# Minibinder variants against a Rhodomicrobium twin-arginine translocation pathway signal protein

The target is the Rhodomicrobium protein annotated as "twin-arginine translocation pathway signal".

Target sequence: MDHVNRRAVLTGLAAAAATVASGAARADDWKAYHNPRFDFSFEYPGWFAAADTSENSDGSRFEAKDGAAILAYGSWNALDENPLTIEQHEAFVRGNDDYSGLTYRFADAKTLVLSGLRGETVYYEKYLLVRDNDLILNLQITYPAQYKPVYDPLIGRMAKSLRYNQ

Starting binder sequence: SYFLQFFYKALLRKLKKVSEKEQKKFSKEFKKIFDEFLASDTESKKADKKFIRKMLKLVEEIKKAAQ

In silico complex, binder last:
Amino acid sequence: MDHVNRRAVLTGLAAAAATVASGAARADDWKAYHNPRFDFSFEYPGWFAAADTSENSDGSRFEAKDGAAILAYGSWNALDENPLTIEQHEAFVRGNDDYSGLTYRFADAKTLVLSGLRGETVYYEKYLLVRDNDLILNLQITYPAQYKPVYDPLIGRMAKSLRYNQ
Amino acid sequence: SYFLQFFYKALLRKLKKVSEKEQKKFSKEFKKIFDEFLASDTESKKADKKFIRKMLKLVEEIKKAAQ
């Protein structure tokens, strides 16, 4: 498939064709990220390239040429004697960014997922409490809404792969 | 540090909601917290948690001032 036709074809049909070709061609091309500081991992499609690793090794950012991005990092929970619950973390997160376009929410004792639209950008954010609630793993995925047919089928695998390795 | 970027973004969004006088006050408080963190071992769990604790408290104070 030549790049000009991918960009010029109607978004719905071209996106569907690109999704099938991308999924099939890239099914065995997934990569794994391992964070040595916080000992967590996740898997992502092989067409993402490592774009940045933080100076204190808390995480890394990955970018695809189509404008999709992944950010994965760990952070310590704020209160030693009273670590934040998922509900308290959600309140802080939602108070500090635009969630007016939220379309999906899941929460349990250890997991928070927030997903929706910010303008023409889909966001998918997963937070895991691990290490006896002392550590929060963050996986943040964004992609242009026109590429929902490409990325929506892949989000589940990426999100399920996020894990603390101890 | 991506966690630093998260708190800095949160701070900027909150500061837009208070008076210019209070923006100056809270920016000075943030600078003090940030300078203290940079002087510490930034890969230290203890230093990270101290910074997070102070930032959460500062964001709460700004939120109250915006009401």

All structures here are models, and every gain, loss or lack of change in binding is computed rather than measured.

## The binder's loop and the start of helix 1

The first mutant, Glu43Arg, leaves predicted binding about unchanged. Glu43 sits in a binder loop, makes a backbone hydrogen bond to target Arg37 and rests against target Asn56. Arginine keeps the hydrogen bond and gives up the Asn56 contact. A backbone bond needs no particular side chain, which may be why even a charge reversal is tolerated. The starting design remains the parent sequence, meaning the best so far, from which each mutant is made and against which it is judged.

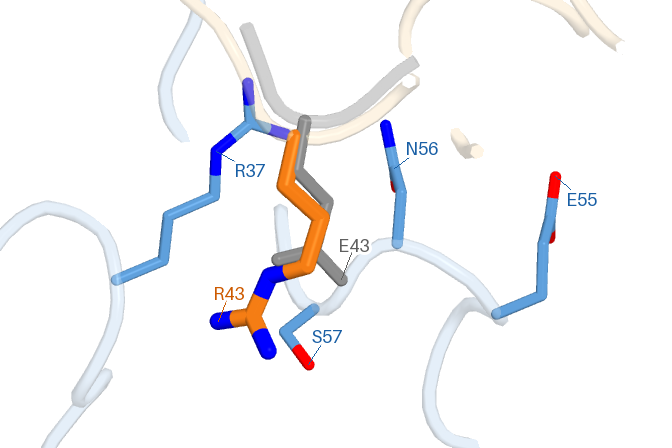
Glu43Arg near target Arg37 and Asn56, with the old side chain in gray, the new one in orange and target residues in blue. Throughout, dashed lines are the polar contacts of just the one model drawn; the description keeps to bonds found in a majority of the models.

Tyr2Ala, in helix 1, is a poorer predicted binder. The binder's tyrosine lies against target Ser54, Asp58, Gly59, Ser60, Leu71 and Tyr73, with a hydrogen bond to Asp52 and a backbone bond to Asp58. With alanine, the binder cannot be placed reliably on the target. A methyl group presumably cannot cover the surface that the ring does, and Tyr2 stays.

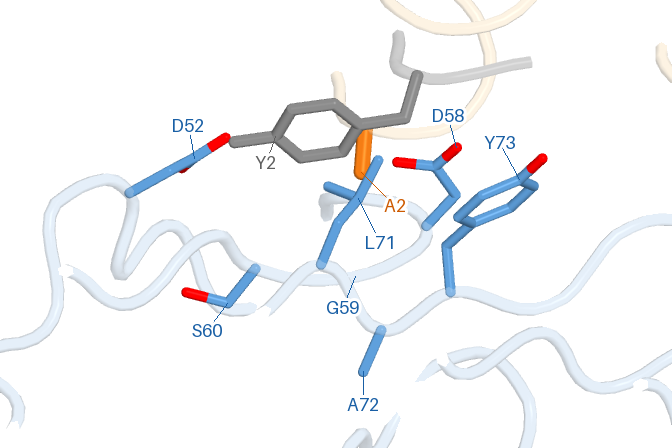
Tyr2Ala among target Asp52, Asp58, Ser60, Leu71 and Tyr73.

## Along helix 3

Arg53Leu makes no real difference to predicted binding. Both side chains lean on target Leu79, which suggests that arginine's hydrocarbon stem supplies this contact and that leucine can stand in for it. The parent sequence keeps Arg53.

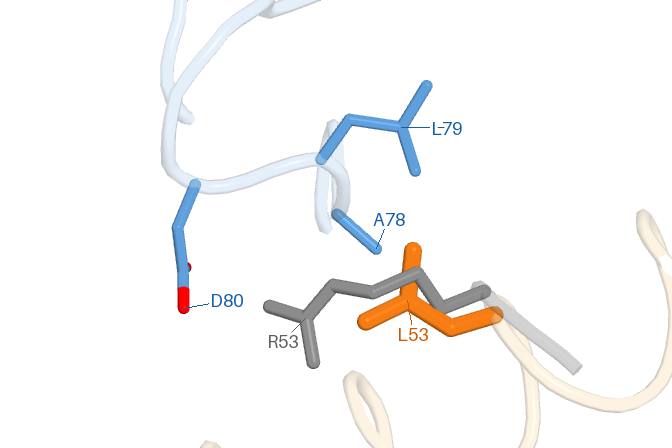
Arg53Leu beside target Ala78, Leu79 and Asp80.

With Val59Ile, predicted binding is improved. Valine touches target Phe92, and so does isoleucine, while binder Thr42 picks up a backbone hydrogen bond to target Asn56. Isoleucine is branched like valine but has an extra carbon, so it plausibly fills the space beside the aromatic ring more snugly. This mutant becomes the parent sequence.

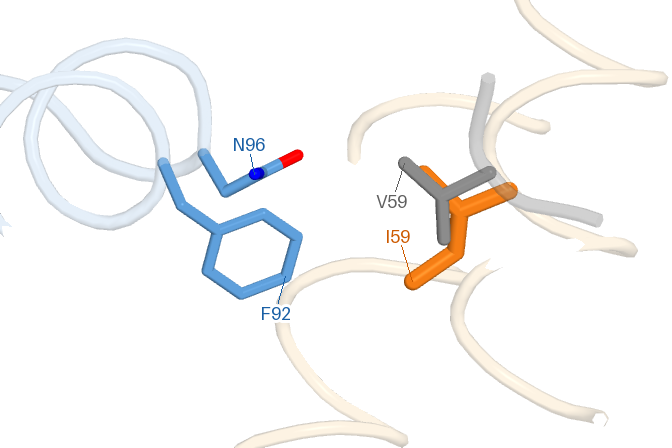
Val59Ile with target Phe92 and Asn96.

Lys45Phe is expected to hurt. The binder's lysine runs along target Trp76 and forms a salt bridge with target Asp134, although it also lies near the like charge of target Arg131. Phenylalanine retains only the Trp76 contact, and some packing is lost elsewhere. The salt bridge seems to be worth more than relief from the repulsion, so Lys45 is kept.

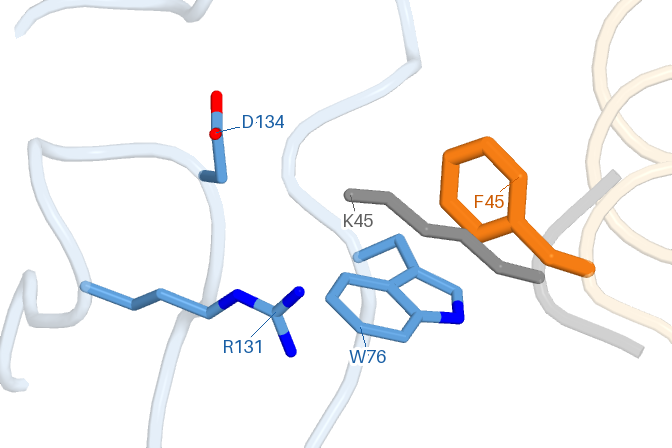
Lys45Phe near target Trp76, Arg131 and Asp134.

## The N-terminus and the helical binding face

Ser1Leu + Ile52Trp gives a predicted loss. At the binder's N-terminus, serine's hydrogen bond to target Asn56 gives way to leucine contacts with target Val4 and Asn56. In helix 3, isoleucine touches target Ala78, whereas tryptophan reaches Leu79 and Phe92. The salt bridge from binder Asp48 to target Arg37 also disappears. The new hydrophobic contacts may not repay the lost polar ones, but neither replacement can be blamed alone, and neither is carried forward.

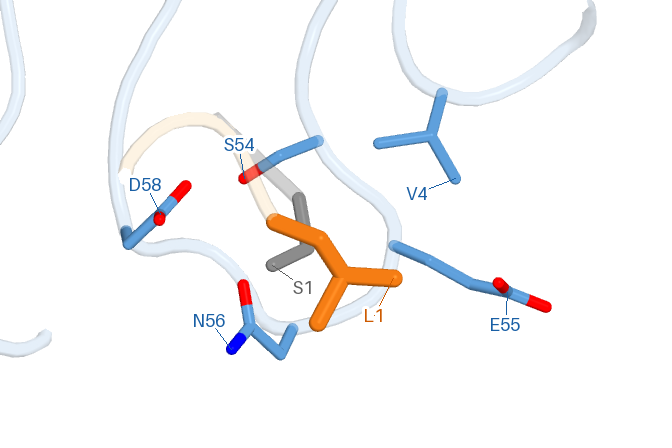
Ser1Leu with target Val4, Glu55, Asn56 and Asp58.

Phe7Ser reduces predicted binding. In the parent sequence, this helix 1 phenylalanine meets target Phe92, while the mutant yields no trustworthy model of the complex. A small polar serine is probably a poor substitute for an aromatic partner at this hydrophobic patch. Phe7 remains.

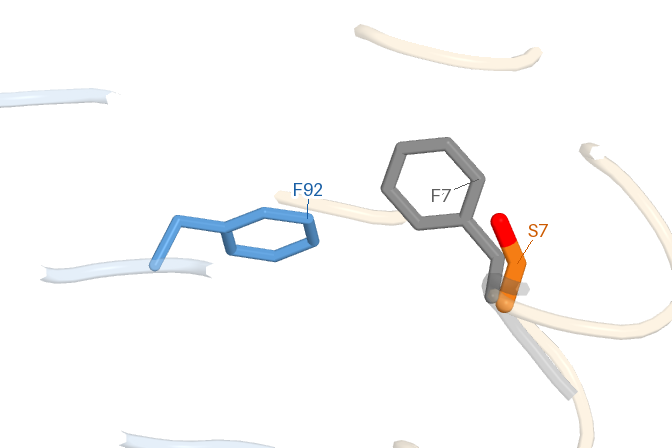
Phe7Ser opposite target Phe92.

Next door, Tyr8Asn brings a large predicted loss and is dropped. Binder Tyr8 has no consistent contact with the target, and the mutant's binding position is uncertain, so the contacts do not explain this result. One possibility is that tyrosine supports the binder's own fold, since asparagine is smaller and less inclined to form a helix.

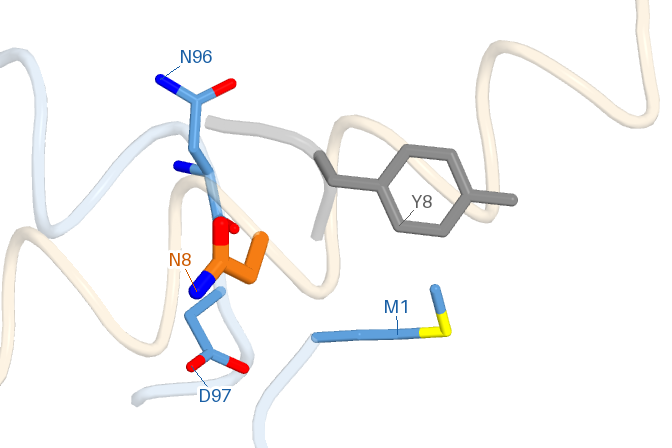
Tyr8Asn overlaid on the parent's pose, with target Met1, Asn96 and Asp97.

Arg13Tyr + Asp48Glu is a far better predicted binder. In helix 1, tyrosine lies against target Asn96 and Asp97, as arginine does. In helix 3, glutamate preserves aspartate's salt bridge to target Arg37 and its contact with Trp76, and adds hydrogen bonds to target Asn56 and Trp76. A few contacts elsewhere are lost, but binder Ala10, Lys14 and Ile52 now meet target Phe92, Asn96 and Trp76, respectively.

Glutamate's extra methylene may let the same charge reach more partners, and tyrosine may offer a broader, more rigid surface to the target loop. Neither is tested alone, so the gain belongs to the pair. Both enter the parent sequence.

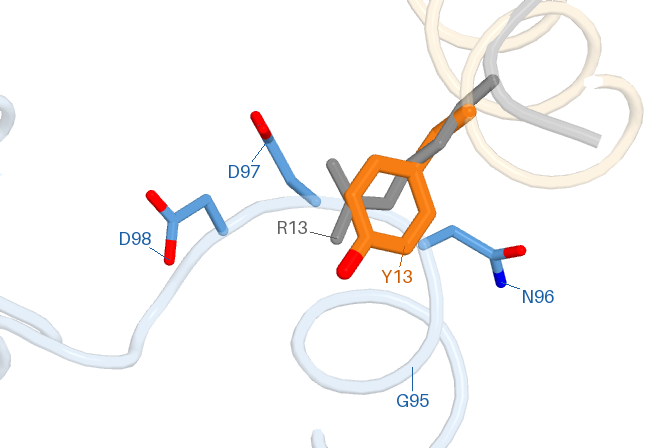
Arg13Tyr beside target Gly95, Asn96, Asp97 and Asp98.

## Around target Tyr73 and Phe92

Predicted binding is sharply reduced by Tyr2Arg. The parent's tyrosine still bonds to target Asp52 and covers the surface around Gly59, Leu71 and Tyr73, but no dependable bound arrangement emerges with arginine. Since alanine also fares poorly, the site seems to need more than bulk or hydrogen bonding, most likely a flat ring tipped with a hydroxyl. The replacement is rejected.

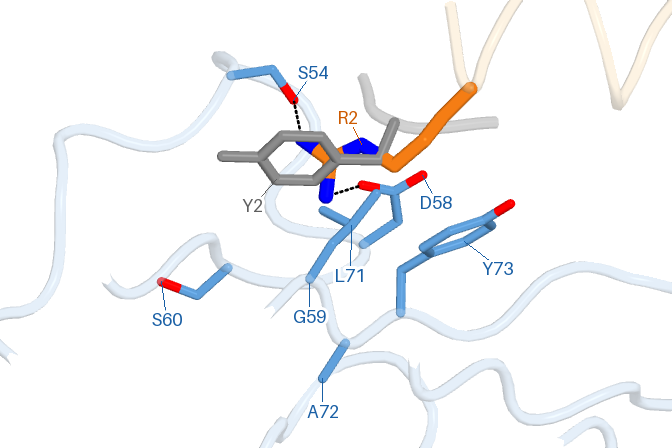
Tyr2Arg among target Ser54, Asp58, Ser60, Leu71 and Tyr73.

Leu56Tyr, in helix 3, is expected to help. Leucine touches only target Phe92, whereas tyrosine keeps that contact and extends to target Ala78, Leu79 and Leu84. The larger ring appears to span this hydrophobic surface well enough to outweigh the loss of a salt bridge between binder Lys49 and target Asp80. Tyr56 joins the parent sequence.

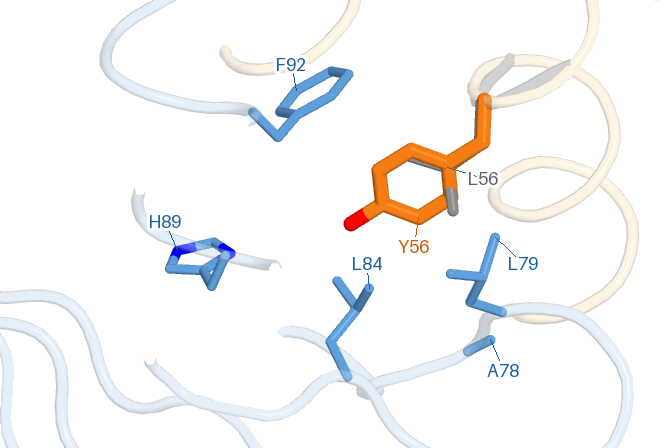
Leu56Tyr with target Ala78, Leu79, Leu84 and Phe92.

## Helix 1 beside target Asp58

For Phe3Ile + Glu22Leu, predicted binding is essentially unchanged. Binder position 3 keeps its backbone hydrogen bond to target Asp58, and isoleucine adds a contact with target Ser75. Position 22, in helix 2, has no lasting target contact as either residue. Binder Glu48 trades its hydrogen bonds to target Asn56 and Trp76 for one to the Trp76 backbone, while binder Thr42 engages Asn56. These shifts may roughly cancel, and neither replacement is adopted.

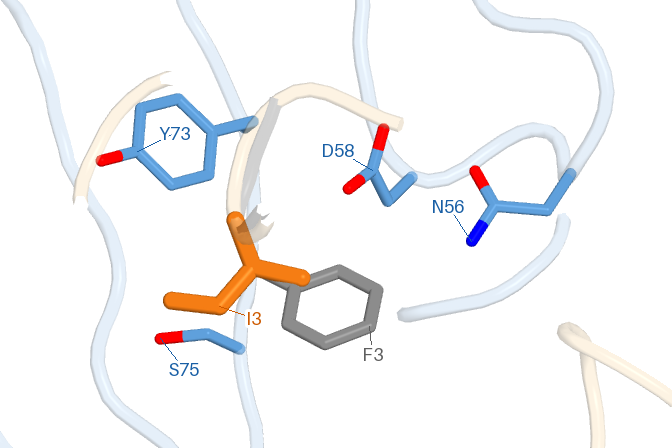
Phe3Ile near target Asn56, Asp58, Tyr73 and Ser75.

Phe3Arg + Glu48Arg is a far poorer predicted binder. Arg3 retains the backbone bond to target Asp58, touches Ser75 and bonds to the backbone of Trp76. Arg48 loses glutamate's salt bridge and hydrogen bonds and puts a positive charge next to target Arg37. That reversal is the likelier cause on chemical grounds, although a cost from Arg3 cannot be excluded. The parent sequence stands.

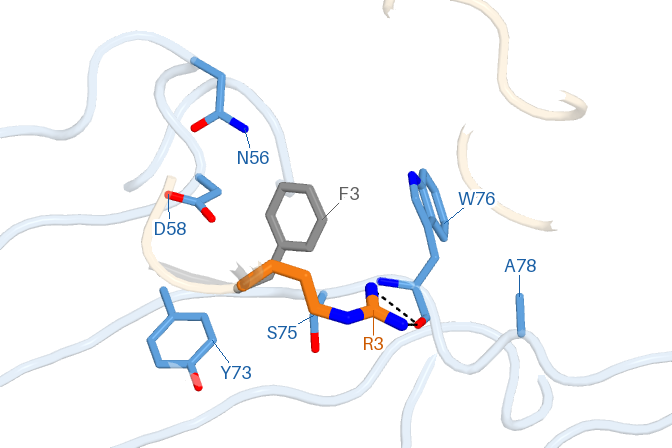
Phe3Arg with target Asp58, Tyr73, Ser75 and Trp76.

Tyr2Arg, now made in the parent sequence carrying Tyr56, again gives a large predicted loss. Tyrosine's contacts around target Asp52, Leu71 and Tyr73 give way to a complex too uncertain to interpret. The added packing on helix 3 apparently cannot make up for removing this ring, and Tyr2 is retained.

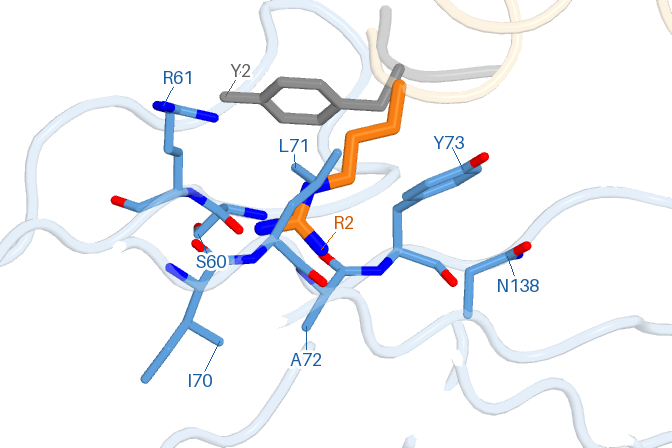
Tyr2Arg superimposed on the parent's pose, with target Ser60, Arg61, Leu71 and Tyr73.

Phe3Ile on its own is neutral for predicted binding. As in the double mutant, the backbone bond to target Asp58 persists, isoleucine touches target Ser75, and binder Thr42 and Glu48 rearrange their hydrogen bonds. The matching outcomes suggest that Glu22Leu has little effect either way. The parent sequence keeps Phe3.

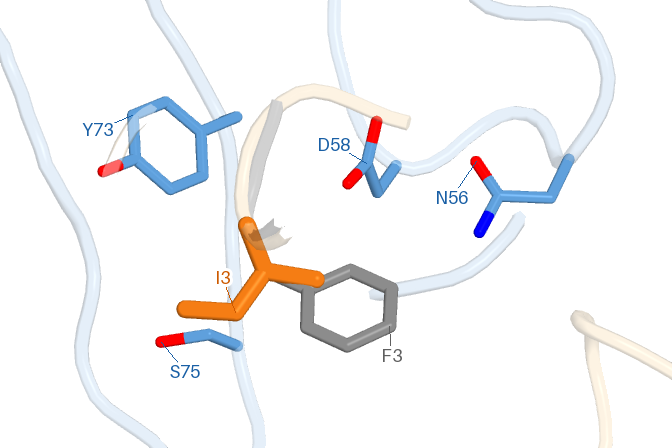
Phe3Ile alongside target Asn56, Asp58, Tyr73 and Ser75.

Phe3Val + Glu61Lys leaves predicted binding about where it is. Valine, like isoleucine, holds the backbone bond to target Asp58 and meets Ser75. Position 61, in helix 3, has no regular target partner with either charge. Binder Glu48 loses hydrogen bonds while Thr42 gains one to target Asn56, possibly another even trade. Neither replacement is carried forward.

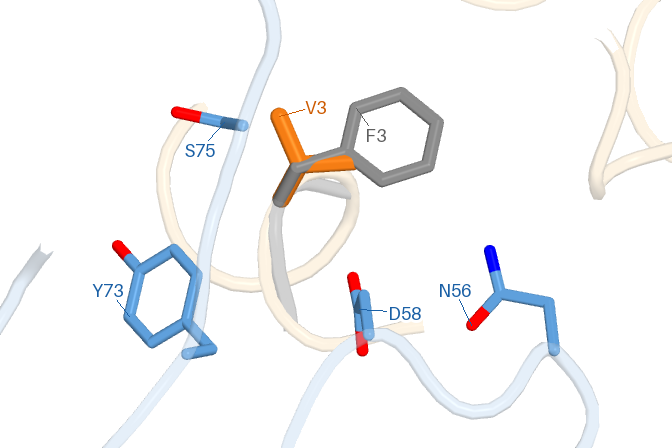
Phe3Val near target Asn56, Asp58, Tyr73 and Ser75.

## The whole interface

The best design overall carries Arg13Tyr + Asp48Glu + Leu56Tyr + Val59Ile. It is a far better predicted binder than the starting design, and its interface is modelled with confidence.

Final binder sequence: SYFLQFFYKALLYKLKKVSEKEQKKFSKEFKKIFDEFLASDTESKKAEKKFIRKMYKLIEEIKKAAQ

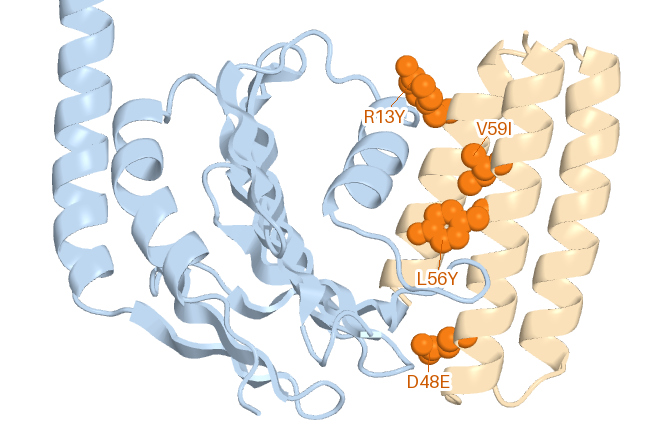
The final complex, with the target in pale blue, the binder in pale orange and side chains that differ from the start as orange spheres.

The predictions favor tyrosine at binder position 2, with its ring against the target surface around Leu71 and Tyr73 and a hydrogen bond to Asp52. They also favor hydrophobic coverage of target Phe92 by binder Phe7, Ile59 and Tyr56, the last reaching across to target Ala78, Leu79 and Leu84.

Around target Trp76, the preference is for complementary charges: lysine at binder position 45 for target Asp134, and glutamate at 48 for target Arg37. The support for Glu48 comes jointly with Tyr13, which lies against target Asn96 and Asp97. Binder positions 22, 43, 53 and 61 appear to tolerate the replacements tried, and position 3 accepts phenylalanine, isoleucine or valine.

The predictions argue against alanine or arginine at binder position 2, serine at 7, phenylalanine at 45, and the pairs Ser1Leu + Ile52Trp and Phe3Arg + Glu48Arg. They also favor keeping Tyr8, even though it has no steady partner on the target.